How can a small helical protein grip a surface that mixes oily and aromatic side chains with acidic ones? Burying the first kind is favorable, but burying the second is costly unless polar partners replace the water they lose. This is the problem posed by a site on the Neisseria tail terminator, approached here with a 70-residue minibinder.

The target sequence is: MIDREAIYTALFAKLQTAGGFKTYSRHLRHWDDVAPHEQPALFLSPVEETVQPHTATGSRYLMRANVYVYVHSDNTPSVELNRRLDALTQTMNTPHPITGQTTLPVPGVERCRIEGQIEMDEGLFGEQAFAVVPIVMLVTDAA

The starting binder is: RRRFLDRYLRRLRRRYRRRGPSNSRRFARRFDRYDRKLREIADDSDDDEEFRRRFRLLRKIFLQAERDDR

Predicted complex (target, then binder):
């Protein structure tokens, strides 16, 4: 059996090592409820899972989550957004120095990285820019 | 754009009321902000493709934030 809460706790901890964010939460807030002094802000929410049989008693999980990023700037919020996205990419795509893998320290997680379409916009929320960053995790329950 | 938003927002408000939001006054404030922003997008978008992109993105954020607020 996989431990979903352990996985999301570890993912959230890894995201926090990215640095440069004033707010980290697993509870997405509306754009108008996040003050400029709380930004750059990072939020993590689960999206979906696809479950496939892997062994007679175990399964393979493709788990998807989104990281939401708000950035406020009086001048060029898109520049700061790009910097935060680079930091996230560095964090998620930096291989473990011993194993060479981009994963989480949770049994069964074989891969955890940014994968898919990053959606971005500037000006939609006034002097804010934001992004939605897709995370894909491959998790195997080898029983 | 404007007619589409009128229909969408009317349907969304009705759906949400049926499902019994725990704090309808708080939702009403958030919904009014969402309504205003969607109408700004409709007025400000250069073409229908830009409007659809921003609409989908704003909807994704709004619905997820409402889900997380529960």
């Amino acid at each position: 059996m996989i431990d979903r809460e352990a996985i999301y706790t570890a993912l959230f901890a890894k995201l926090q090592t990215a640095g440069g964010f004033k707010t980290y939460s697993r509870h997405l807030r509306h754009w108008d409820d996040v003050a400029p002094h709380e930004q750059p802000a990072l939020f993590l929410s689960p999206v979906e899972e696809t479950v496939q049989p892997h062994t007679a008693t175990g399964s393979r999980y493709l788990m998807r989550a989104n990281v939401y990023v708000y950035v406020h700037s009086d001048n060029t919020p898109s520049v700061e957004l790009n910097r935060r996205l680079d930091a996230l990419t560095q964090t998620m795509n930096t291989p473990h120095p011993i194993t060479g893998q981009t994963t989480l320290p949770v049994p069964g997680v074989e891969r955890c990285r940014i994968e898919g379409q990053i959606e971005m916009d500037e000006g939609l929320f006034g002097e804010q820019a934001f992004a939605v960053v897709p995370i894909v995790m491959l998790v195997t329950d080898a029983a | 754009r404007r007619r589409f938003l009128d229909r969408y927002l009317r349907r969304l408000r009705r759906r949400y009321r049926r499902r019994g939001p725990s704090n309808s006054r708080r939702f009403a404030r958030r919904f009014d902000r969402y309504d205003r922003k969607l109408r700004e997008i409709a007025d400000d978008s250069d073409d229908d493709e830009e409007f659809r992109r921003r609409f989908r993105l704003l909807r994704k954020i709004f619905l997820q934030a409402e889900r997380d607020d529960r």

All structures here are computed, and each mutation's effect is inferred from how the modelled interface rates, with nothing measured.

The binder meets the target with its second helix, which includes positions 29 to 41, and its third, which includes positions 50 to 69. Each round mutates the current lead, initially the starting binder. Residues belong to the binder unless called the target's.

## Round 1

What do p.Arg30Glu and p.Arg53Met do together? Computed binding drops sharply, and the lead stays. Arg30 rests against target His30, whereas Glu30 puts a negative charge near target Asp33. Arg53 makes a salt bridge to target Asp121 and a hydrogen bond to the target's Met120 backbone, while Met53 finds no lasting partner. Either lost positive charge could matter beside these acidic groups.

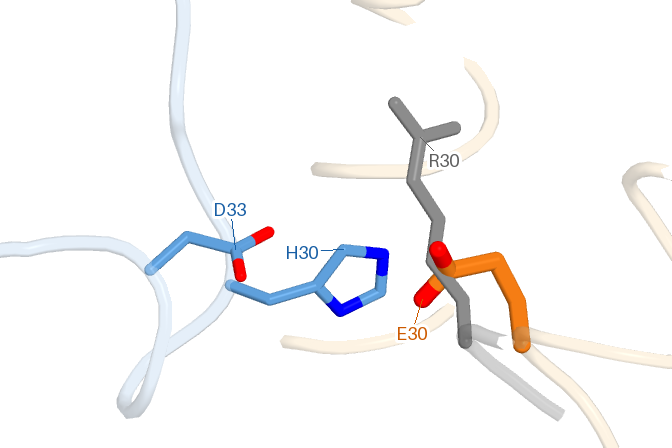
The mutation p.Arg30Glu near target His30 and Asp33, with the old side chain gray, the new one orange and target residues blue. In every panel, a dashed line is a polar contact in that particular model; some don't hold up in repeat predictions, and the text doesn't count them.

## Round 2

How does the binder fare with p.Arg33Gln, p.Tyr34Phe and p.Ala65Val? It ranks far lower and is set aside. Gln33 cannot reproduce Arg33's salt bridge to target Asp33, Phe34 removes a hydroxyl from a ring that grazes target Trp31, and Val65 adds bulk where alanine meets target Leu28 and His30. The variant cannot be placed reliably on the target, so these are only possible causes.

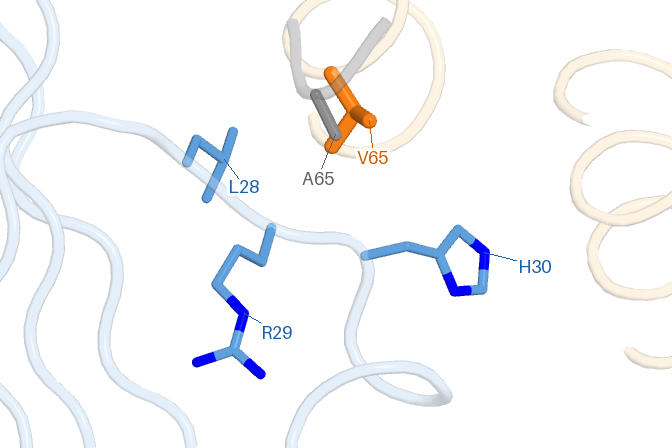
The mutation p.Ala65Val beside target Leu28, Arg29 and His30.

## Round 3

What follows from p.Arg53Gly with p.Glu66Met? Predicted binding is much weaker, and neither is kept. No dependable complex emerges, but glycine cannot supply Arg53's salt bridge and tends to loosen helices, while methionine is a poor substitute in Glu66's hydrogen bond to target His30. Both rounds that remove Arg53 fare badly, though each carries a second mutation.

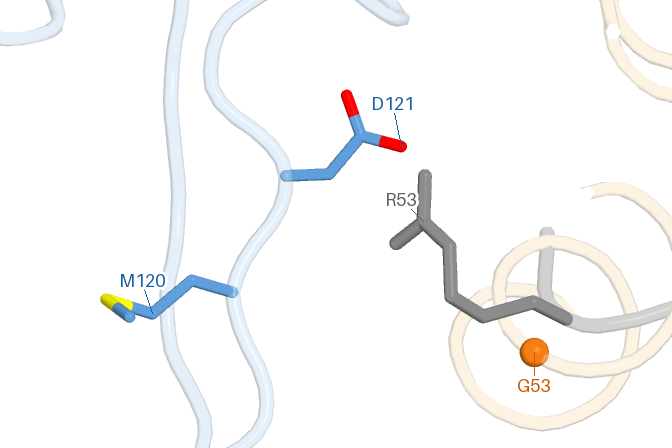
The mutation p.Arg53Gly near target Met120 and Asp121.

## Round 4

Where do p.Arg30Glu and p.Leu57Glu leave the design? It ranks far below the lead, with no trustworthy binding geometry, and is dropped. Leu57 lies against target Glu119 and Phe130, so glutamate there would put a charge beside a like charge and a nonpolar ring. Glu30 may again be repelled by target Asp33.

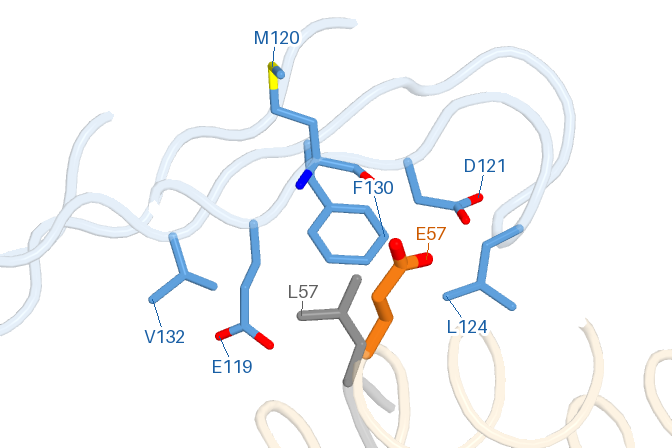
The mutation p.Leu57Glu, laid onto the earlier design's pose, with target Glu119, Asp121 and Phe130 among the residues drawn.

## Round 5

What is the effect of p.Arg30His, p.Asp35Glu and p.Asp68Glu? Computed binding goes up, and this becomes the current lead. His30 still touches target His30 and adds hydrogen bonds to target Asp32 and Asp33. The longer Glu68 keeps the hydrogen bonds to target His27, Leu28 and Ser45 and now leans against that leucine. Glu35 has no regular contact.

Elsewhere, Tyr34 settles against target Trp31, while Arg33 loses its salt bridge and Lys37 its hold on target Leu124. The new bonds at position 30 plausibly help, but the mutations share the credit.

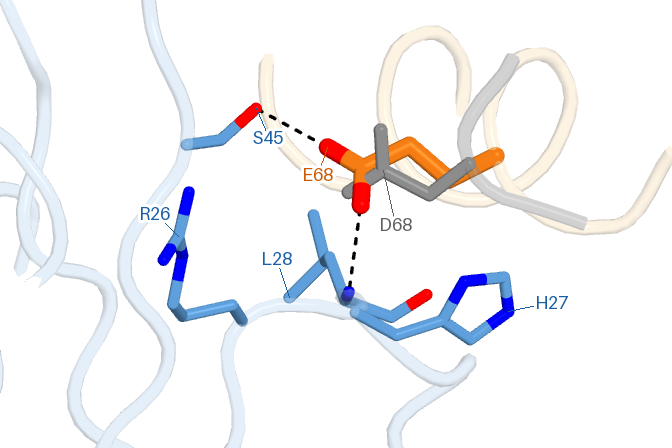
The mutation p.Asp68Glu beside target Arg26, His27, Leu28 and Ser45.

## Round 6

How do p.His30Lys and p.Tyr34Met compare with the lead? The variant is expected to be a weaker binder and is not retained. Lys30 trades histidine's hydrogen bonds for a salt bridge to target Asp33, and Met34 only brushes target Trp31, which Lys37 also leaves. Added charge pairing apparently does not make up for looser contact around the tryptophan.

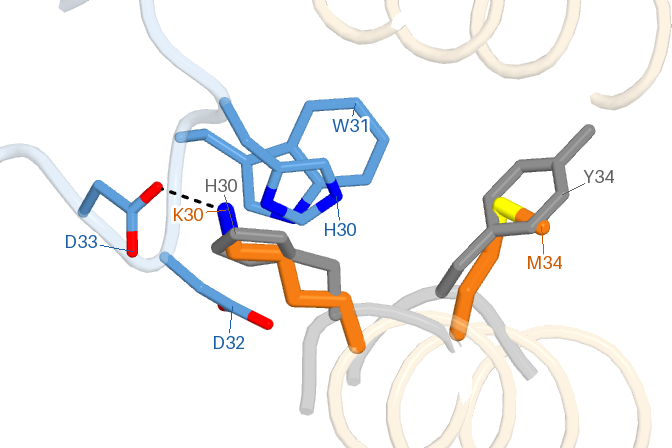
The mutations p.His30Lys and p.Tyr34Met near target His30, Trp31, Asp32 and Asp33.

## Round 7

What happens with p.Arg33Ser and p.Ile41Ala? The pair is predicted to strengthen binding and joins the lead. Ser33 keeps arginine's contact with target Asp32 and adds a hydrogen bond to target Trp31. Position 41 is marginal before and after. Arg29 gains a salt bridge to target Asp32, and binder His30 exchanges its hydrogen bond to that aspartate for a backbone one with target His30. Smaller side chains may let the second helix seat better.

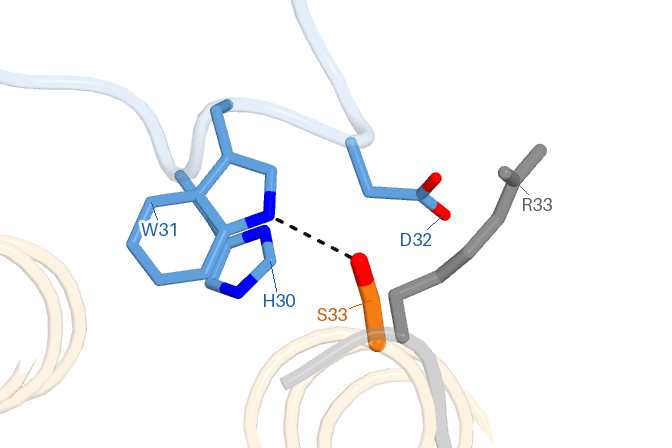
The mutation p.Arg33Ser beside target His30, Trp31 and Asp32.

## Round 8

What comes of p.Ile61Leu and p.Glu68Gln? Computed binding falls steeply, so both are discarded. Ile61 nestles among target Trp31, Tyr68, Tyr70, Phe130 and Val132. Leucine, which branches farther from the backbone, loses touch with target Tyr70 and Val132. Gln68 preserves glutamate's hydrogen bonds but lacks its charge. A poorer pocket fit is the visible difference, although the charge may matter too.

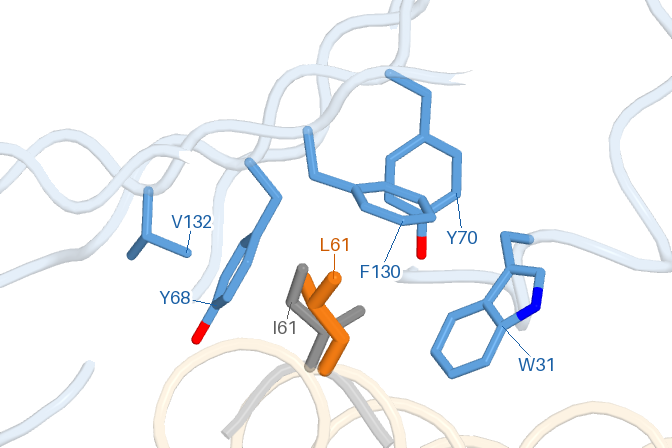
The mutation p.Ile61Leu among target Trp31, Tyr68, Tyr70, Phe130 and Val132.

## Round 9

How does the design respond to p.Tyr34Trp and p.Leu57Phe? It ranks lower, leaving the lead unchanged. Trp34 meets target Trp31 as tyrosine does. Phe57 retains leucine's contacts with target Glu119, Met120, Asp121 and Val132 and reaches target Phe130 and Ala131, while Lys60 slips off target Val132. The contacts do not clearly explain the decline.

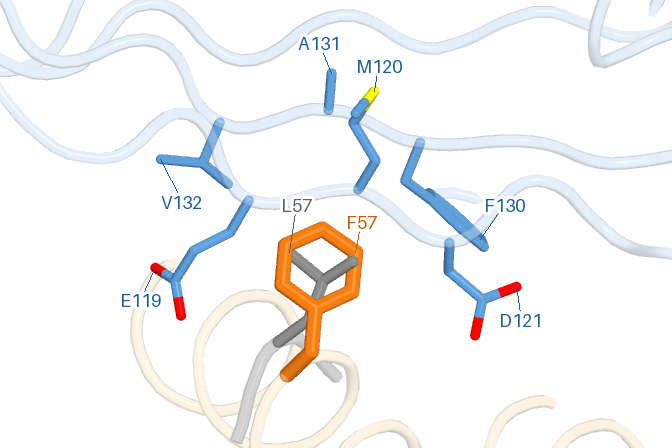
The mutation p.Leu57Phe near target Glu119 to Asp121 and Phe130 to Val132.

## Round 10

What do p.Tyr34Arg and p.Glu68Leu bring? Predicted binding is far weaker, and the pair is dropped. The model finds no convincing arrangement, so any explanation rests on the old contacts. Arg34 replaces the ring beside target Trp31 with a flexible, charged chain. Leu68 has no side-chain group to hydrogen-bond with target Ser45 or the target's Leu28 backbone.

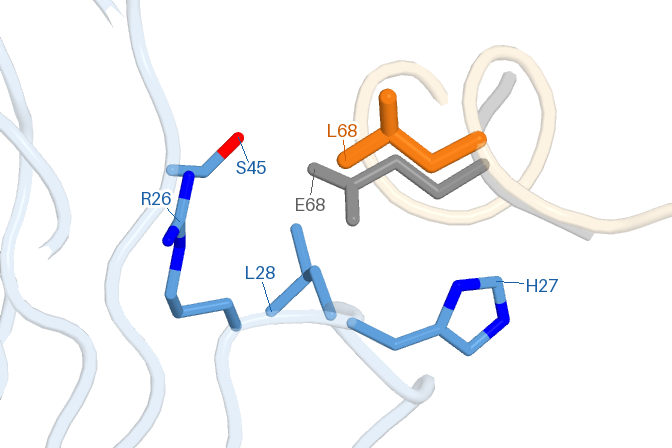
The mutation p.Glu68Leu beside target Arg26, His27, Leu28 and Ser45.

## Round 11

What is the result of p.His30Asn with p.Leu58Phe? Computed binding is essentially unchanged, and the lead stands. Like histidine, Asn30 hydrogen-bonds to target His30 and Asp33, suggesting that a neutral polar group can serve here. Phe58 keeps leucine's contact with target Phe130 but exchanges target Trp31 and Phe125 for Asp121. Both mutations may be tolerated, or their effects may cancel.

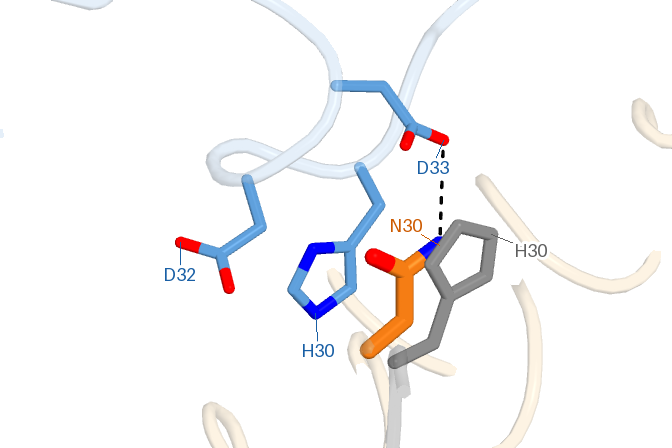
The mutation p.His30Asn near target His30, Asp32 and Asp33.

## Round 12

How do p.Glu40Arg and p.Leu57Phe perform? The variant ranks about level with the lead and does not replace it. Arg40 lies against target Phe125, which glutamate hardly reaches, and Phe57 again extends to target Phe130 and Ala131. This points toward Trp34 as the liability in round 9, unless Arg40 is offsetting a cost of Phe57.

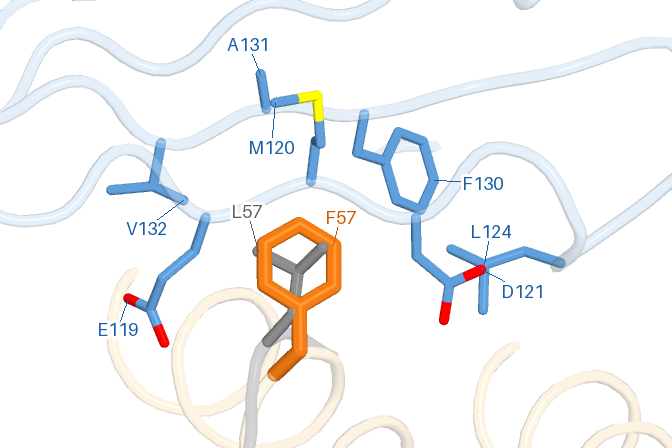
The mutation p.Leu57Phe with target Glu119, Met120, Leu124 and Phe130 among its neighbors.

## Round 13

What changes with p.Glu40Phe and p.Glu50Arg? Predicted binding is stronger, and both are carried forward. Each glutamate only skims the target. Phe40 now covers target Leu124 and Phe125, and Arg50 forms a salt bridge to target Glu122 in the same loop. Leu57 also gains contact with target Phe130. Both new side chains suit their neighbors, one nonpolar and one acidic, and their contributions cannot be separated.

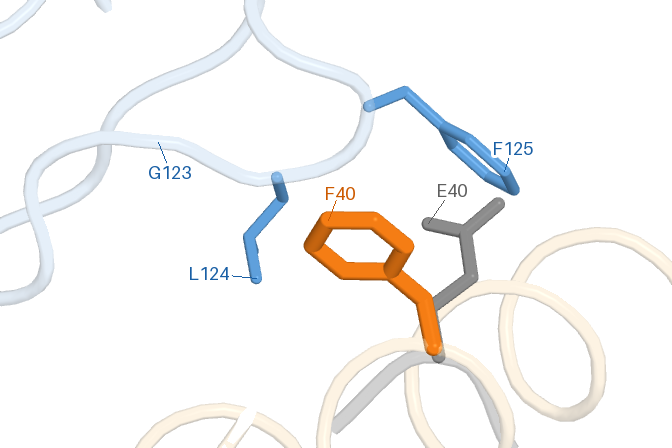
The mutation p.Glu40Phe beside target Gly123, Leu124 and Phe125.

## Round 14

What do p.Arg39Tyr and p.Arg52Leu do to the lead? Computed binding goes down a long way, and neither is adopted. Neither position holds a lasting target contact before or after, yet the binder shifts. Phe51 reaches target Leu124, Arg29 loses its salt bridges to target Asp32 and Asp33, and binder His30 loses its backbone hydrogen bond. The effect seems indirect, perhaps through helix packing or reduced positive charge.

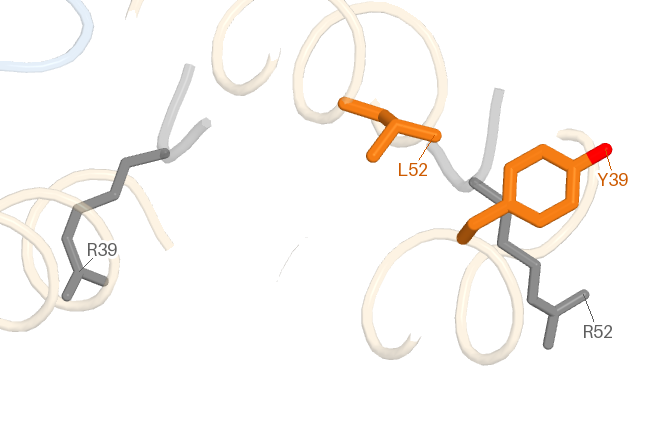
The mutations p.Arg39Tyr and p.Arg52Leu, with the old binder laid onto the new pose and no target residue close enough to draw.

## Round 15

Where does a design with p.Leu57Tyr and p.Gln64Glu rank? It falls far below the lead and is set aside. Tyr57 adds a hydrogen bond to the target's Phe130 backbone and touches target Leu124 in place of Asp121. Glu64 keeps glutamine's contacts with target Leu28, Ser45 and Tyr68, but brings a charge into that partly nonpolar spot. Arg29 also loses its bridge to target Asp32. Since Phe57 can be tolerated, the hydroxyl or the new charge is a likelier cause than ring size.

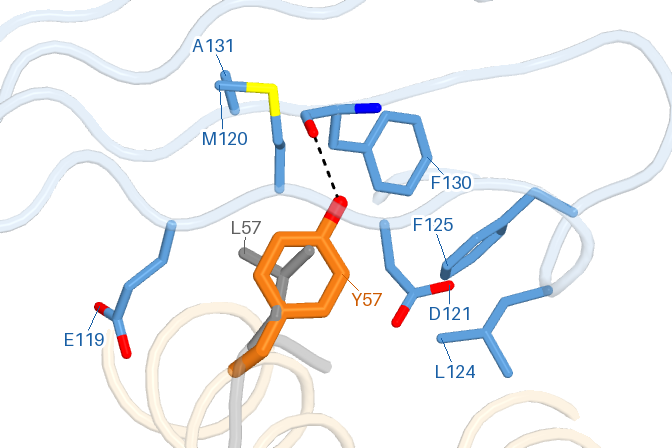
The mutation p.Leu57Tyr with target Glu119, Met120, Leu124 and Phe130 among the residues drawn.

## Round 16

What follows from p.Ser33Asp and p.Ala65Leu? They are predicted to weaken binding greatly, and the lead stays. The binder's placement becomes uncertain. Asp33 would set a negative charge beside target Asp32, where serine hydrogen-bonds to target Trp31. Leu65 would need room between target Leu28 and His30, where alanine already makes contact.

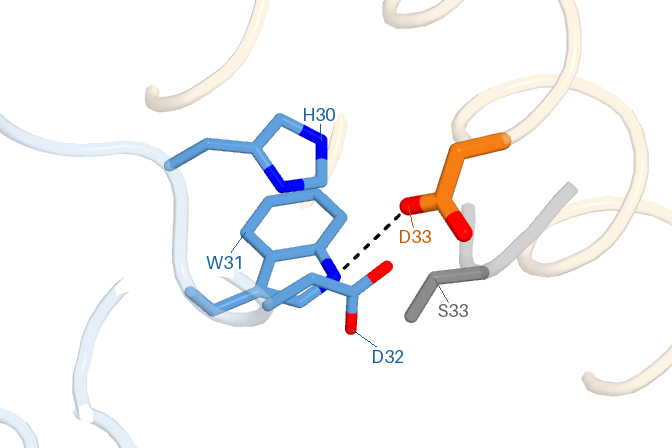
The mutation p.Ser33Asp beside target His30, Trp31 and Asp32.

## Round 17

How do p.Phe62Tyr and p.Ala65Ser fare? This is expected to be a much weaker binder, with no reliable docking, and is not kept. Phe62 rests against target His30 and Trp31, and Ala65 against target Leu28 and His30. Each mutation adds a hydroxyl that may be buried without a partner. Every replacement of Ala65 accompanies a large drop, consistent with a tight nonpolar space, though none is tested alone.

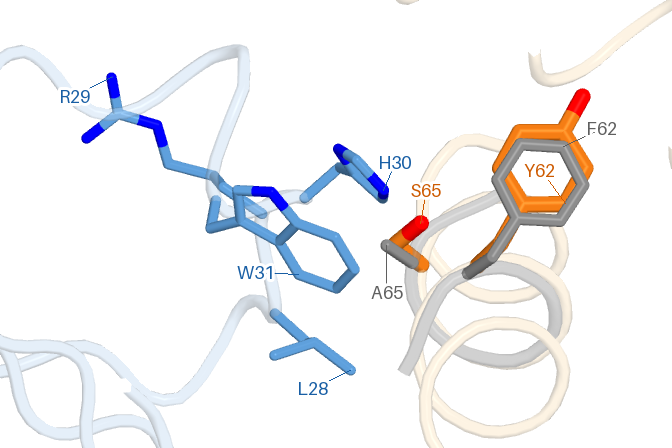
The mutations p.Ala65Ser and p.Phe62Tyr near target Leu28, Arg29, His30 and Trp31.

## What the target wants

The best design comes from round 13. It carries p.Arg30His, p.Arg33Ser, p.Asp35Glu, p.Glu40Phe, p.Ile41Ala, p.Glu50Arg and p.Asp68Glu, and it ranks far above the start, with a confidently modelled interface.

Its sequence is: RRRFLDRYLRRLRRRYRRRGPSNSRRFARHFDSYERKLRFAADDSDDDERFRRRFRLLRKIFLQAEREDR

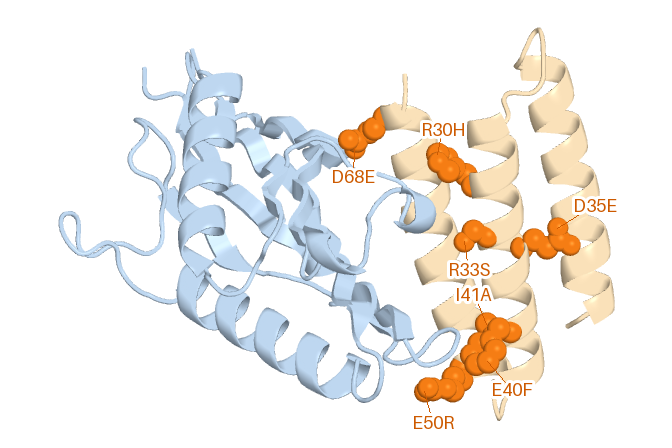
The whole final complex, with the target pale blue, the binder pale orange and side chains that differ from the start as orange spheres.

The predictions favor a closely fitted nonpolar center. Ile61 fills the target's aromatic pocket, flanked by Leu57 and Leu58, while Tyr34, Phe62 and the long chain of Lys37 surround target Trp31. Small Ala65 fits against target Leu28 and His30, and Phe40 covers target Leu124 and Phe125.

Around that center, they favor matched polar groups. Arg29 pairs with target Asp32 and Asp33, Arg50 with target Glu122, Arg54 with target Asp121, and Lys60 with target Glu119. Hydrogen bonds come from histidine or possibly asparagine at 30, serine at 33, neutral glutamine at 64 and glutamate at 68.

Because the mutations come in groups, the warnings are tentative. The predictions disfavor acids at 30, 33, 57 and 64, added bulk or polarity at 65, a hydroxyl on the ring at 57 or 62, and replacing Tyr34, Ile61 or Glu68. They also argue for keeping Arg39, Arg52 and Arg53, even though these are not among the final interface contacts.